Fitting a nanobody to a monooxygenase surface

How can a binder cover a patch of greasy side chains while satisfying the charged and polar groups among them? Burying nonpolar surface is generally favorable, but a polar group stripped of water needs a new partner. That is the problem posed by this site, built from helices, strands and loops, on an antibiotic biosynthesis monooxygenase from Hyphomonadaceae. Every structure and outcome here reflects how a prediction model sees the interface, and none was measured in a lab.

The target sequence is: MIGVTAKLEIQDGKQEEFEAIAKELVAKVNANEEGCLMYQLFKTQNSKTSYVFMEQYNSIDAIITHGKTEYFQAAQQKLGGCLAGAPVIEMHDLIG

The starting nanobody is: EVQLVESGGGLVKPGGSLRLSCAASGFAISEVDNAWFRQAPGKEREFVSAIDDSGSTYYARSVKGRFTISRDNAKNSLYLQMNSLRAEDTAVYYCAAQLGGPRIDKPSSMHYWGQGTLVTVSS

A model of the two together, with the target as the first chain:
Amino acid sequence: MIGVTAKLEIQDGKQEEFEAIAKELVAKVNANEEGCLMYQLFKTQNSKTSYVFMEQYNSIDAIITHGKTEYFQAAQQKLGGCLAGAPVIEMHDLIG
Amino acid sequence: EVQLVESGGGLVKPGGSLRLSCAASGFAISEVDNAWFRQAPGKEREFVSAIDDSGSTYYARSVKGRFTISRDNAKNSLYLQMNSLRAEDTAVYYCAAQLGGPRIDKPSSMHYWGQGTLVTVSS
């Protein structure tokens, strides 16, 4: 079991565009990826522009599968125009 | 458990050659994007070279024609052959893996990193 957090800073004024693209991605991941146990977008409290994806996978292979999907690749291209800076991606082991 | 372990760094004179190795465990390197990055003292980590899961290779402009990335899927290992070394190639070299995604040339896109191996190019 592997957790992933992806923290994103979004350009001020592009939050609605970002959220529309990201929510479509969330729906496709949850509908299509059996190895993905959680895939949800959060907006960081007390921030105009900070978001985090919180993800859980049953294996490394599930993460690889996720990264290779056409809809993830397409979403990443569209989201690139919304980012204010580099994403912060962290990998986590399940402890409890 | 994922590990990336670099080796092959050392001291070399300008114009010399070194071959770096990265032994991977916990995943098959043939299924992911693999890259070399480097970090000189006081500088940010910068892209050197990558090989994607289809076998296509990519190089930073500063190393193209001098460095060659390759992998051996049977040994689950990534390599960087460095020829015609220059003083500005002095850095800690890092092996990295991206488990999917479109950007193979950004440190922020990597999921796993090795500990690094030092290359010093000095007369």
């Amino acid at each position: 079991m592997i957790g992933v957090t992806a923290k994103l800073e979004i350009q001020d004024g592009k939050q609605e565009e970002f959220e529309a693209i990201a929510k479509e991605l969330v729906a496709k991941v949850n509908a299509n990826e059996e190895g993905c146990l959680m895939y949800q977008l959060f907006k960081t409290q007390n921030s105009k522009t900070s978001y985090v994806f919180m993800e859980q996978y049953n294996s490394i292979d599930a993460i690889i599968t996720h990264g290779k999907t056409e809809y993830f690749q397409a979403a990443q291209q569209k989201l690139g125009g919304c980012l204010a800076g580099a994403p912060v991606i962290e990998m986590h082991d399940l402890i409890g | 458990e994922v590990q990336l372990v670099e080796s092959g760094g050392g001291l070399v004179k300008p114009g010399g050659s070194l071959r770096l190795s990265c032994a991977a465990s916990g995943f098959a390197i043939s299924e992911v994007d693999n890259a070399w990055f480097r970090q000189a003292p006081g500088k940010e980590r910068e892209f050197v070279s990558a090989i994607d899961d289809s076998g296509s290779t990519y190089y930073a402009r500063s190393v193209k024609g001098r460095f060659t990335i390759s992998r051996d899927n049977a040994k689950n290992s990534l390599y960087l052959q460095m020829n015609s070394l220059r003083a500005e190639d002095t850095a800690v070299y890092y092996c990295a893996a991206q488990l999917g995604g479109p950007r193979i040339d950004k440190p922020s896109s990597m999921h796993y990193w090795g500990q690094g191996t030092l290359v010093t190019v000095s007369s």

Residues are numbered sequentially along each chain, not by an antibody scheme. All mutations are in the nanobody, whose binding loops are CDR1, CDR2 and CDR3. Each mutant is made from the current lead, the best design so far, and compared with it.

What happens when Ser108 in CDR3 is changed to Gln?

Prediction: The mutation is expected to enhance affinity greatly. Serine only grazes target Ala86, Pro87 and Ile89. Glutamine rests against target Ala86 and Val88, and its backbone forms a hydrogen bond with the backbone of target Ile89, which probably anchors the loop along that strand. Elsewhere, binder Pro102 meets target Pro87, while binder Glu31 trades a close approach to the like-charged target Asp61 for a salt bridge with target Lys68. This mutant becomes the current lead.

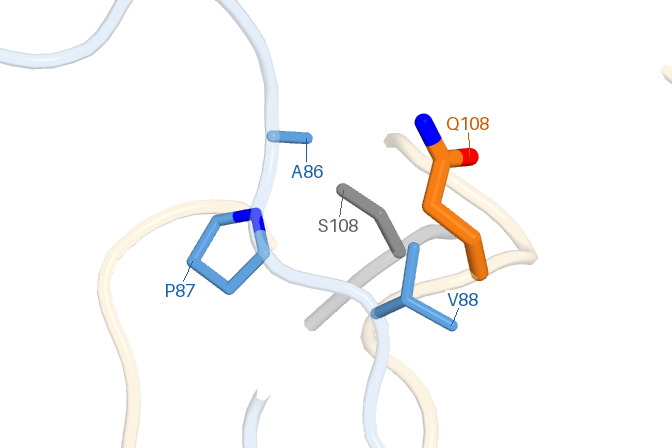
Ser108 to Gln beside target Ala86, Pro87 and Val88, with the old side chain gray, the new one orange and target residues blue. Dashes in these pictures mark polar contacts in a single prediction; the text counts only contacts that most of the models share.

How does Gly26 to Leu, in CDR1, affect the complex?

Prediction: Predicted affinity is much lower. Glycine makes only glancing contact with target Ile60, and with leucine the nanobody cannot be placed confidently, so there are no new contacts to interpret. The loop may need glycine's small size or its access to unusual backbone angles. Gly26 stays.

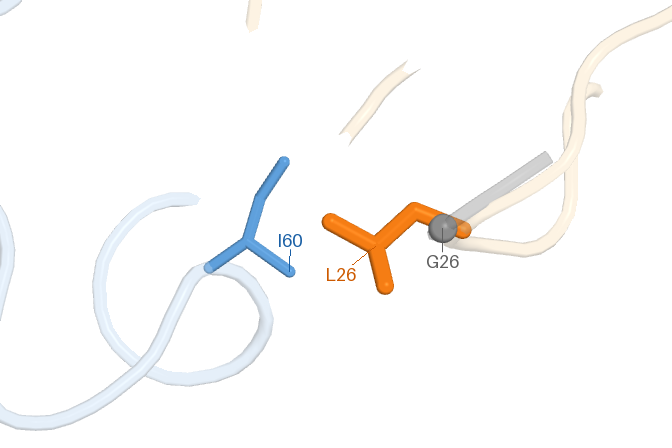
Gly26 to Leu near target Ile60, with the mutant laid onto the earlier design's pose.

What about Gly26 to Ile together with Met110 to Leu in CDR3?

Prediction: The pair is predicted to destabilize the complex severely. In the current lead, Gly26 brushes target Ile60 and Met110 brushes target Ile89, but the mutant has no reliable binding arrangement. Losing glycine again is a plausible cause, though the effect of Leu110 cannot be separated out. Neither mutation is kept.

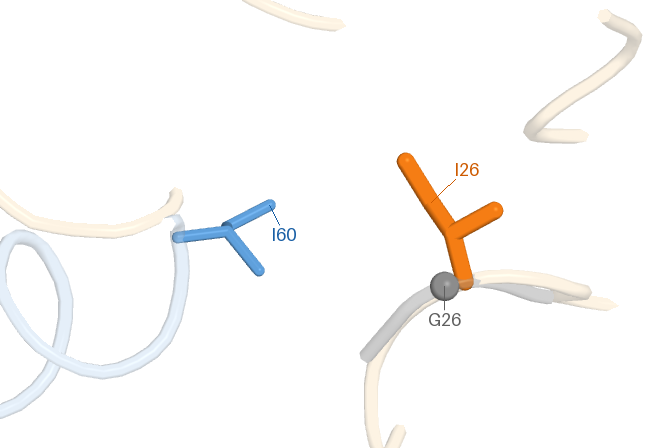
Gly26 to Ile near target Ile60, with the mutant overlaid on the earlier design's pose.

What does His111 to Ser do in CDR3?

Prediction: It is predicted to be harmless, with no clear gain. Histidine lies against target Ile89 and Met91, whereas serine reaches only Met91. The ring's extra contact therefore seems to contribute little. The current lead keeps His111.

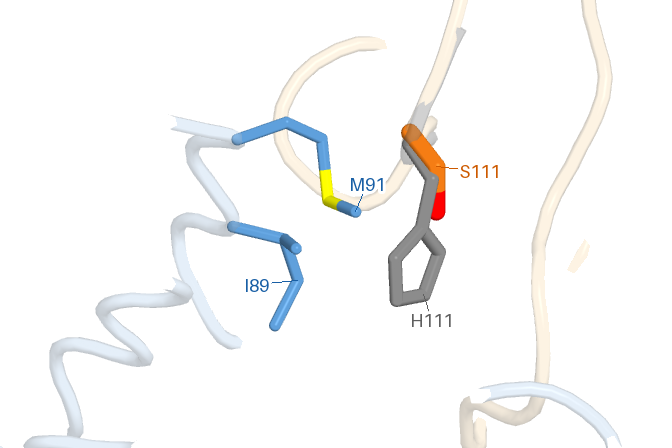
His111 to Ser beside target Ile89 and Met91.

What follows from combining Gly26 to Thr with Gln108 to Arg?

Prediction: These mutations are predicted to weaken binding greatly. The current lead has Gly26 near target Ile60, and Gln108 set against target Ala86 and Val88 with its backbone bonded to Ile89. No dependable pose emerges for the mutant. The result fits a need for glycine at 26, so it says little about arginine alone. Both mutations are dropped.

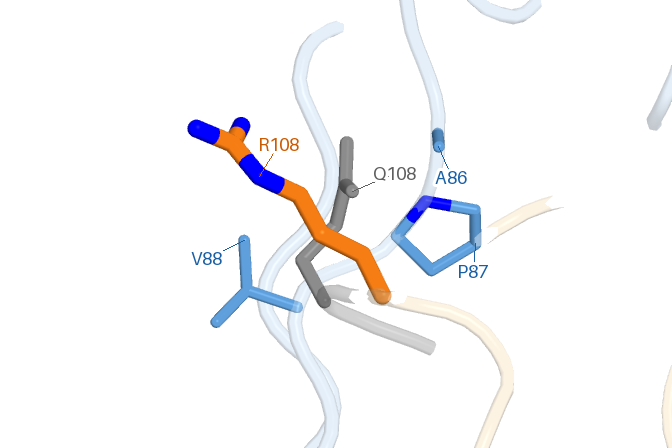
Gln108 to Arg with target Ala86, Pro87 and Val88.

How does the nanobody respond to Glu31 to Gln in CDR1 plus Tyr112 to Arg in CDR3?

Prediction: The combination is expected to reduce affinity. Gln31 keeps the packing and backbone hydrogen bond with target Lys68, but a neutral amide cannot keep the salt bridge. Arg112 scarcely reaches target Ile60 and Met91, the nonpolar pair that tyrosine covers. Either loss could matter, and the current lead is unchanged.

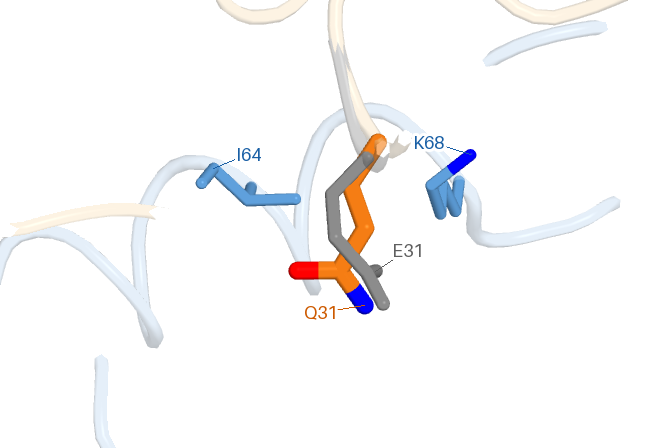
Glu31 to Gln beside target Ile64 and Lys68.

What is the effect of Gly100 to Tyr in CDR3?

Prediction: Predicted affinity is higher. Glycine only skims target Gly67 and Phe72. Tyrosine nestles against the target's helical residues Ile63, His66, Gly67 and Phe72, and forms a hydrogen bond to Glu55 on a target strand. A ring tipped with a hydroxyl seems well matched to a largely nonpolar hollow containing a carboxylate. The gain comes even though binder Leu99 loses target Ile60, and binder Glu31 gives up its salt bridge to target Lys68 and again lies near target Asp61. Tyr100 joins Gln108 in the current lead.

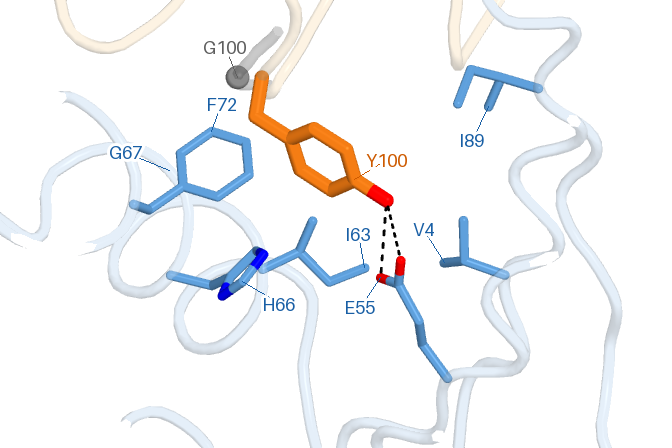
Gly100 to Tyr among target Val4, Glu55, Ile63, His66, Gly67, Phe72 and Ile89.

What if Tyr100 to Gln is paired with Tyr112 to Met?

Prediction: Together they are predicted to be very harmful. Gln100 touches target Phe72 and hydrogen-bonds to target His66, but lacks the bond to Glu55 and much of the ring's packing. Met112 finds no lasting partner in place of target Ile60 and Met91, and binder Pro102 slips off target Pro87. The cost may be shared between the two lost rings. Both tyrosines stay.

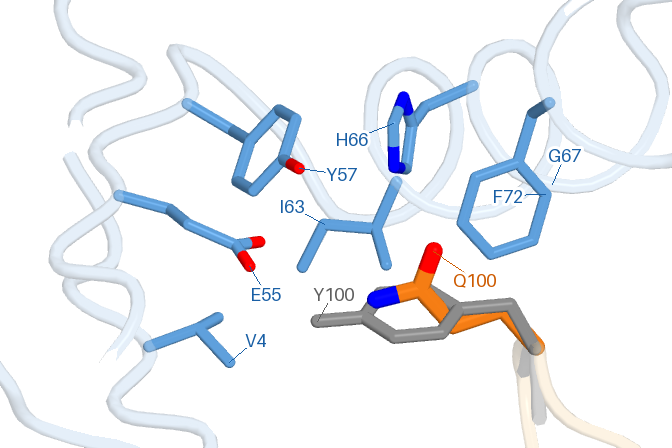
Tyr100 to Gln among target residues including Glu55, Ile63, His66 and Phe72.

How does Tyr100 to Phe compare with the current lead?

Prediction: This mutation is predicted to weaken binding. Phenylalanine preserves the contacts with target Ile63, His66, Gly67 and Phe72, but has no hydroxyl to offer target Glu55. Since the packing survives, the comparison suggests that the hydrogen bond has value of its own. Tyr100 is retained.

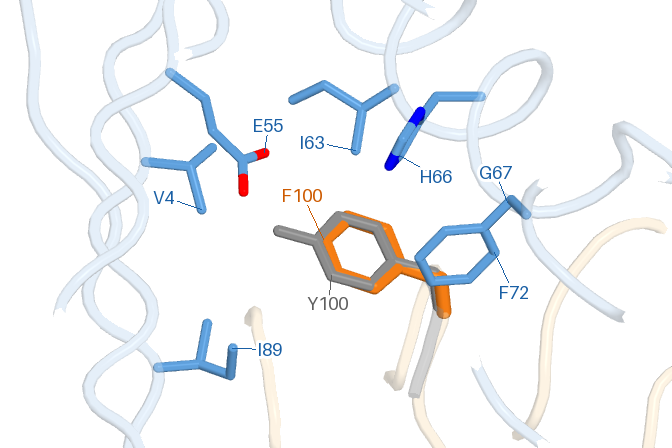
Tyr100 to Phe among target residues including Glu55, Ile63, His66, Gly67 and Phe72.

What comes of Leu99 to Met in CDR3?

Prediction: Predicted affinity is about the same. Both side chains lean on Ile63 and Ile64 of the target helix, so flexible, nonpolar methionine appears to do leucine's job. The current lead keeps Leu99.

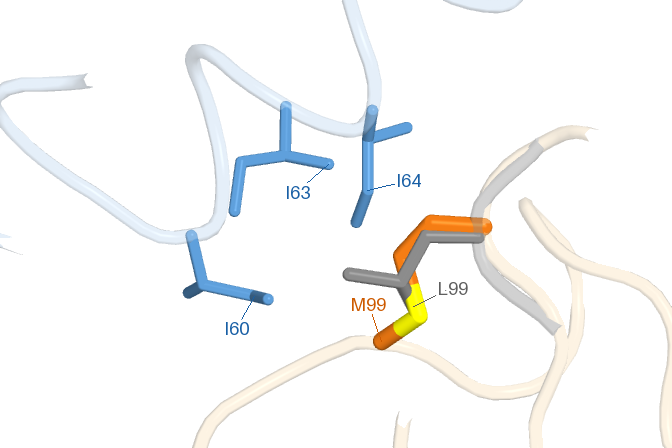
Leu99 to Met beside target Ile60, Ile63 and Ile64.

What does Val32 to Glu do in CDR1?

Prediction: It is predicted to destabilize the complex. Valine sits against target Ile64, which glutamate hardly touches. A carboxylate is probably a poor partner for this hydrocarbon surface, and new contacts from binder Phe27 and Leu99 to target Ile60 do not compensate. Val32 stays.

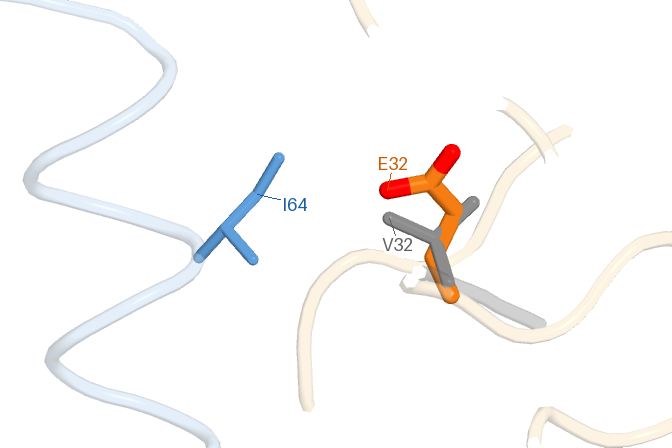
Val32 to Glu beside target Ile64.

How does Leu99 to Val fare?

Prediction: Valine is expected to reduce affinity. Like leucine, it contacts target Ile63 and Ile64, and the mutant even adds contacts from binder Phe27 to target Ile60 and from binder Glu31 to target Ile64. The contacts alone do not explain the result. Since methionine is tolerated, the shorter, beta-branched valine may simply fit less snugly. The mutation is set aside.

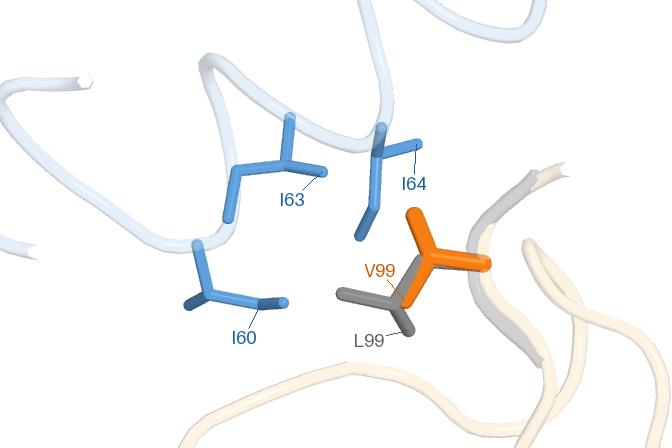
Leu99 to Val beside target Ile60, Ile63 and Ile64.

What happens with Pro102 to Leu and Ser109 to Ile, both in CDR3?

Prediction: Predicted affinity is far lower. Leu102 keeps proline's contact with target Gln76 but exchanges target Pro87 for Gln77. Ile109 rests on target Pro87 but cannot make serine's hydrogen bond to its backbone. Binder Leu99 also picks up target Ile60. Losing proline's stiffness, serine's bond or both could account for the drop, and neither mutation is carried forward.

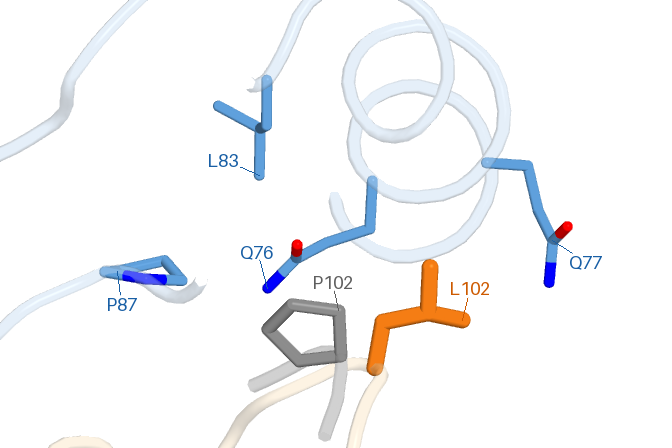
Pro102 to Leu with target Gln76, Gln77, Leu83 and Pro87.

What does Tyr112 to Arg do on its own?

Prediction: It is predicted to be harmful. Tyrosine spans target Ile60 and Met91, while arginine merely brushes Met91. Binder Phe27 and Leu99 gain contact with Ile60 without making up the difference. A broad ring apparently suits this nonpolar spot better than a flexible, charged chain, which may also explain some of the earlier loss alongside Gln31. Tyr112 remains.

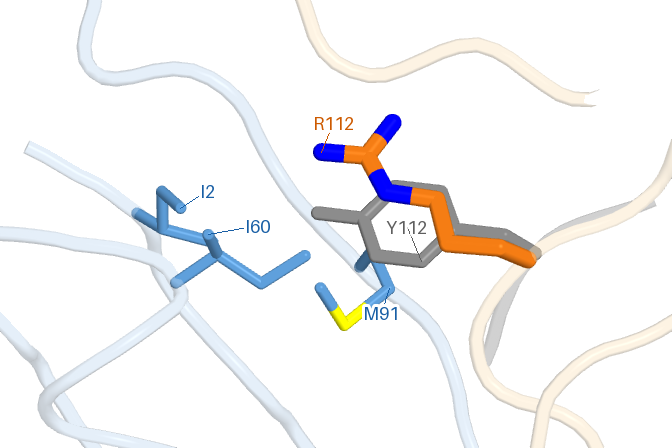
Tyr112 to Arg near target Ile2, Ile60 and Met91.

What is the effect of Ser109 to Met?

Prediction: The change is predicted to weaken binding. Methionine lies against target Ala86 and Pro87 but forfeits the hydrogen bond to the Pro87 backbone. Binder Pro102 also loses target Pro87, while binder Leu99 gains target Ile60. As with isoleucine here, nonpolar contact seems a poor trade for a well-placed hydroxyl. Ser109 is kept.

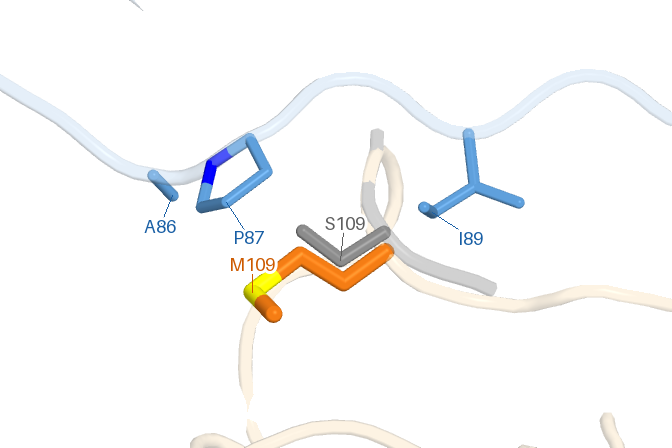
Ser109 to Met beside target Ala86, Pro87 and Ile89.

What about Asn34 to Met in CDR1 together with Arg103 to Phe in CDR3?

Prediction: The pair is predicted to stabilize the complex. Arg103 has no consistent contact with the target, whereas phenylalanine settles onto the nonpolar target loop residues Leu83, Ala86 and Pro87. Binder Pro102 lets go of Pro87. Position 34 makes no lasting target contact before or after. The new ring is the visible explanation, but Met34 could act within the nanobody, so neither can be credited alone. Both enter the current lead.

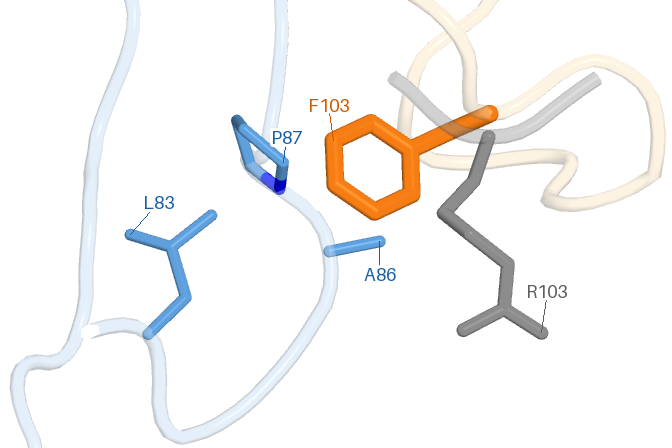
Arg103 to Phe beside target Leu83, Ala86 and Pro87.

How do Gln98 to Arg and Pro102 to Gly, both in CDR3, affect binding?

Prediction: They are expected to reduce affinity sharply. Neither residue at 98 holds a contact with the target. Pro102 presses against target Gln76, but glycine only grazes Gln76 and Pro87, and binder Phe103 loses Pro87. Binder Gly101 gains a backbone hydrogen bond to target Gln76, and binder Phe27 and Leu99 reach target Ile60, without offsetting the loss. Glycine may loosen the loop, although Arg98 could also disturb it. Neither mutation is kept.

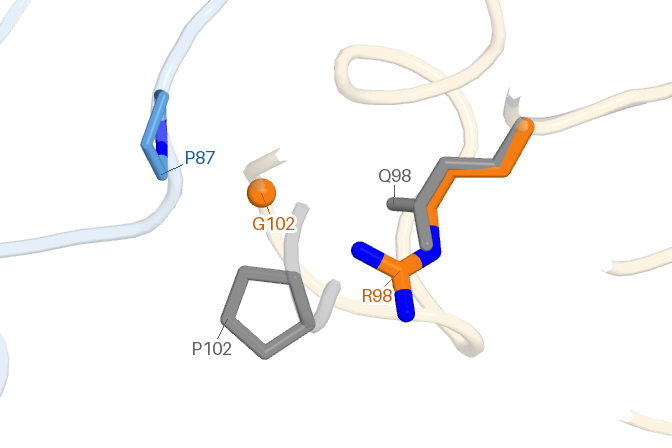
Pro102 to Gly and Gln98 to Arg with target Pro87, the old binder laid onto the new pose.

The best design overall carries Asn34 to Met, Gly100 to Tyr, Arg103 to Phe and Ser108 to Gln. Its predicted affinity is much higher than that of the starting nanobody, and its interface is modelled with confidence.

Its sequence is: EVQLVESGGGLVKPGGSLRLSCAASGFAISEVDMAWFRQAPGKEREFVSAIDDSGSTYYARSVKGRFTISRDNAKNSLYLQMNSLRAEDTAVYYCAAQLYGPFIDKPQSMHYWGQGTLVTVSS

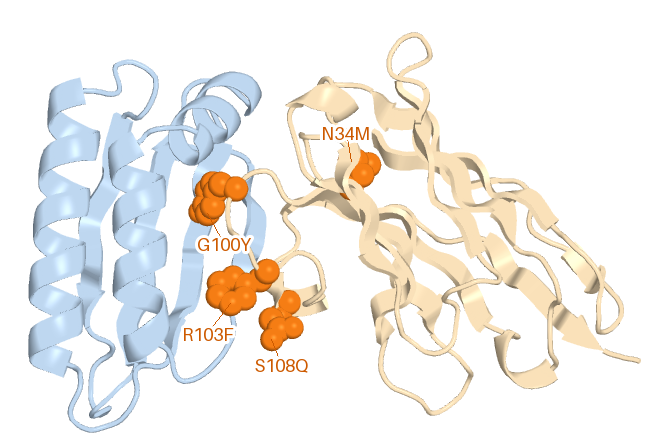
The whole final complex, with the target pale blue, the binder pale orange and side chains that differ from the start as orange spheres.

The predictions favor a binder whose CDR3 covers the target's nonpolar surface while placing hydrogen bonds precisely. The clearest cases are Gln108, which lies against target Ala86 and Val88 and pairs its backbone with Ile89, and Tyr100, whose ring meets the target's helices while its hydroxyl reaches Glu55. Position 109 does best with a small hydrogen-bond donor for the target Pro87 backbone.

Around these, the predictions favor leucine or methionine at 99 for target Ile63 and Ile64, valine at 32 for target Ile64, and tyrosine at 112 across target Ile60 and Met91. Phe103 on the target loop is favored in company with Met34. Binder Glu31 and Asp53 supply salt bridges to target Lys68, though their separate worth is untested, and position 111 tolerates a smaller side chain. The predictions argue against replacing Gly26, putting glutamate at 32 or arginine at 112, shortening 99 to valine, or removing the hydroxyls at 100 and 109. They also suggest keeping Pro102, with the caution that it is changed only alongside other mutations.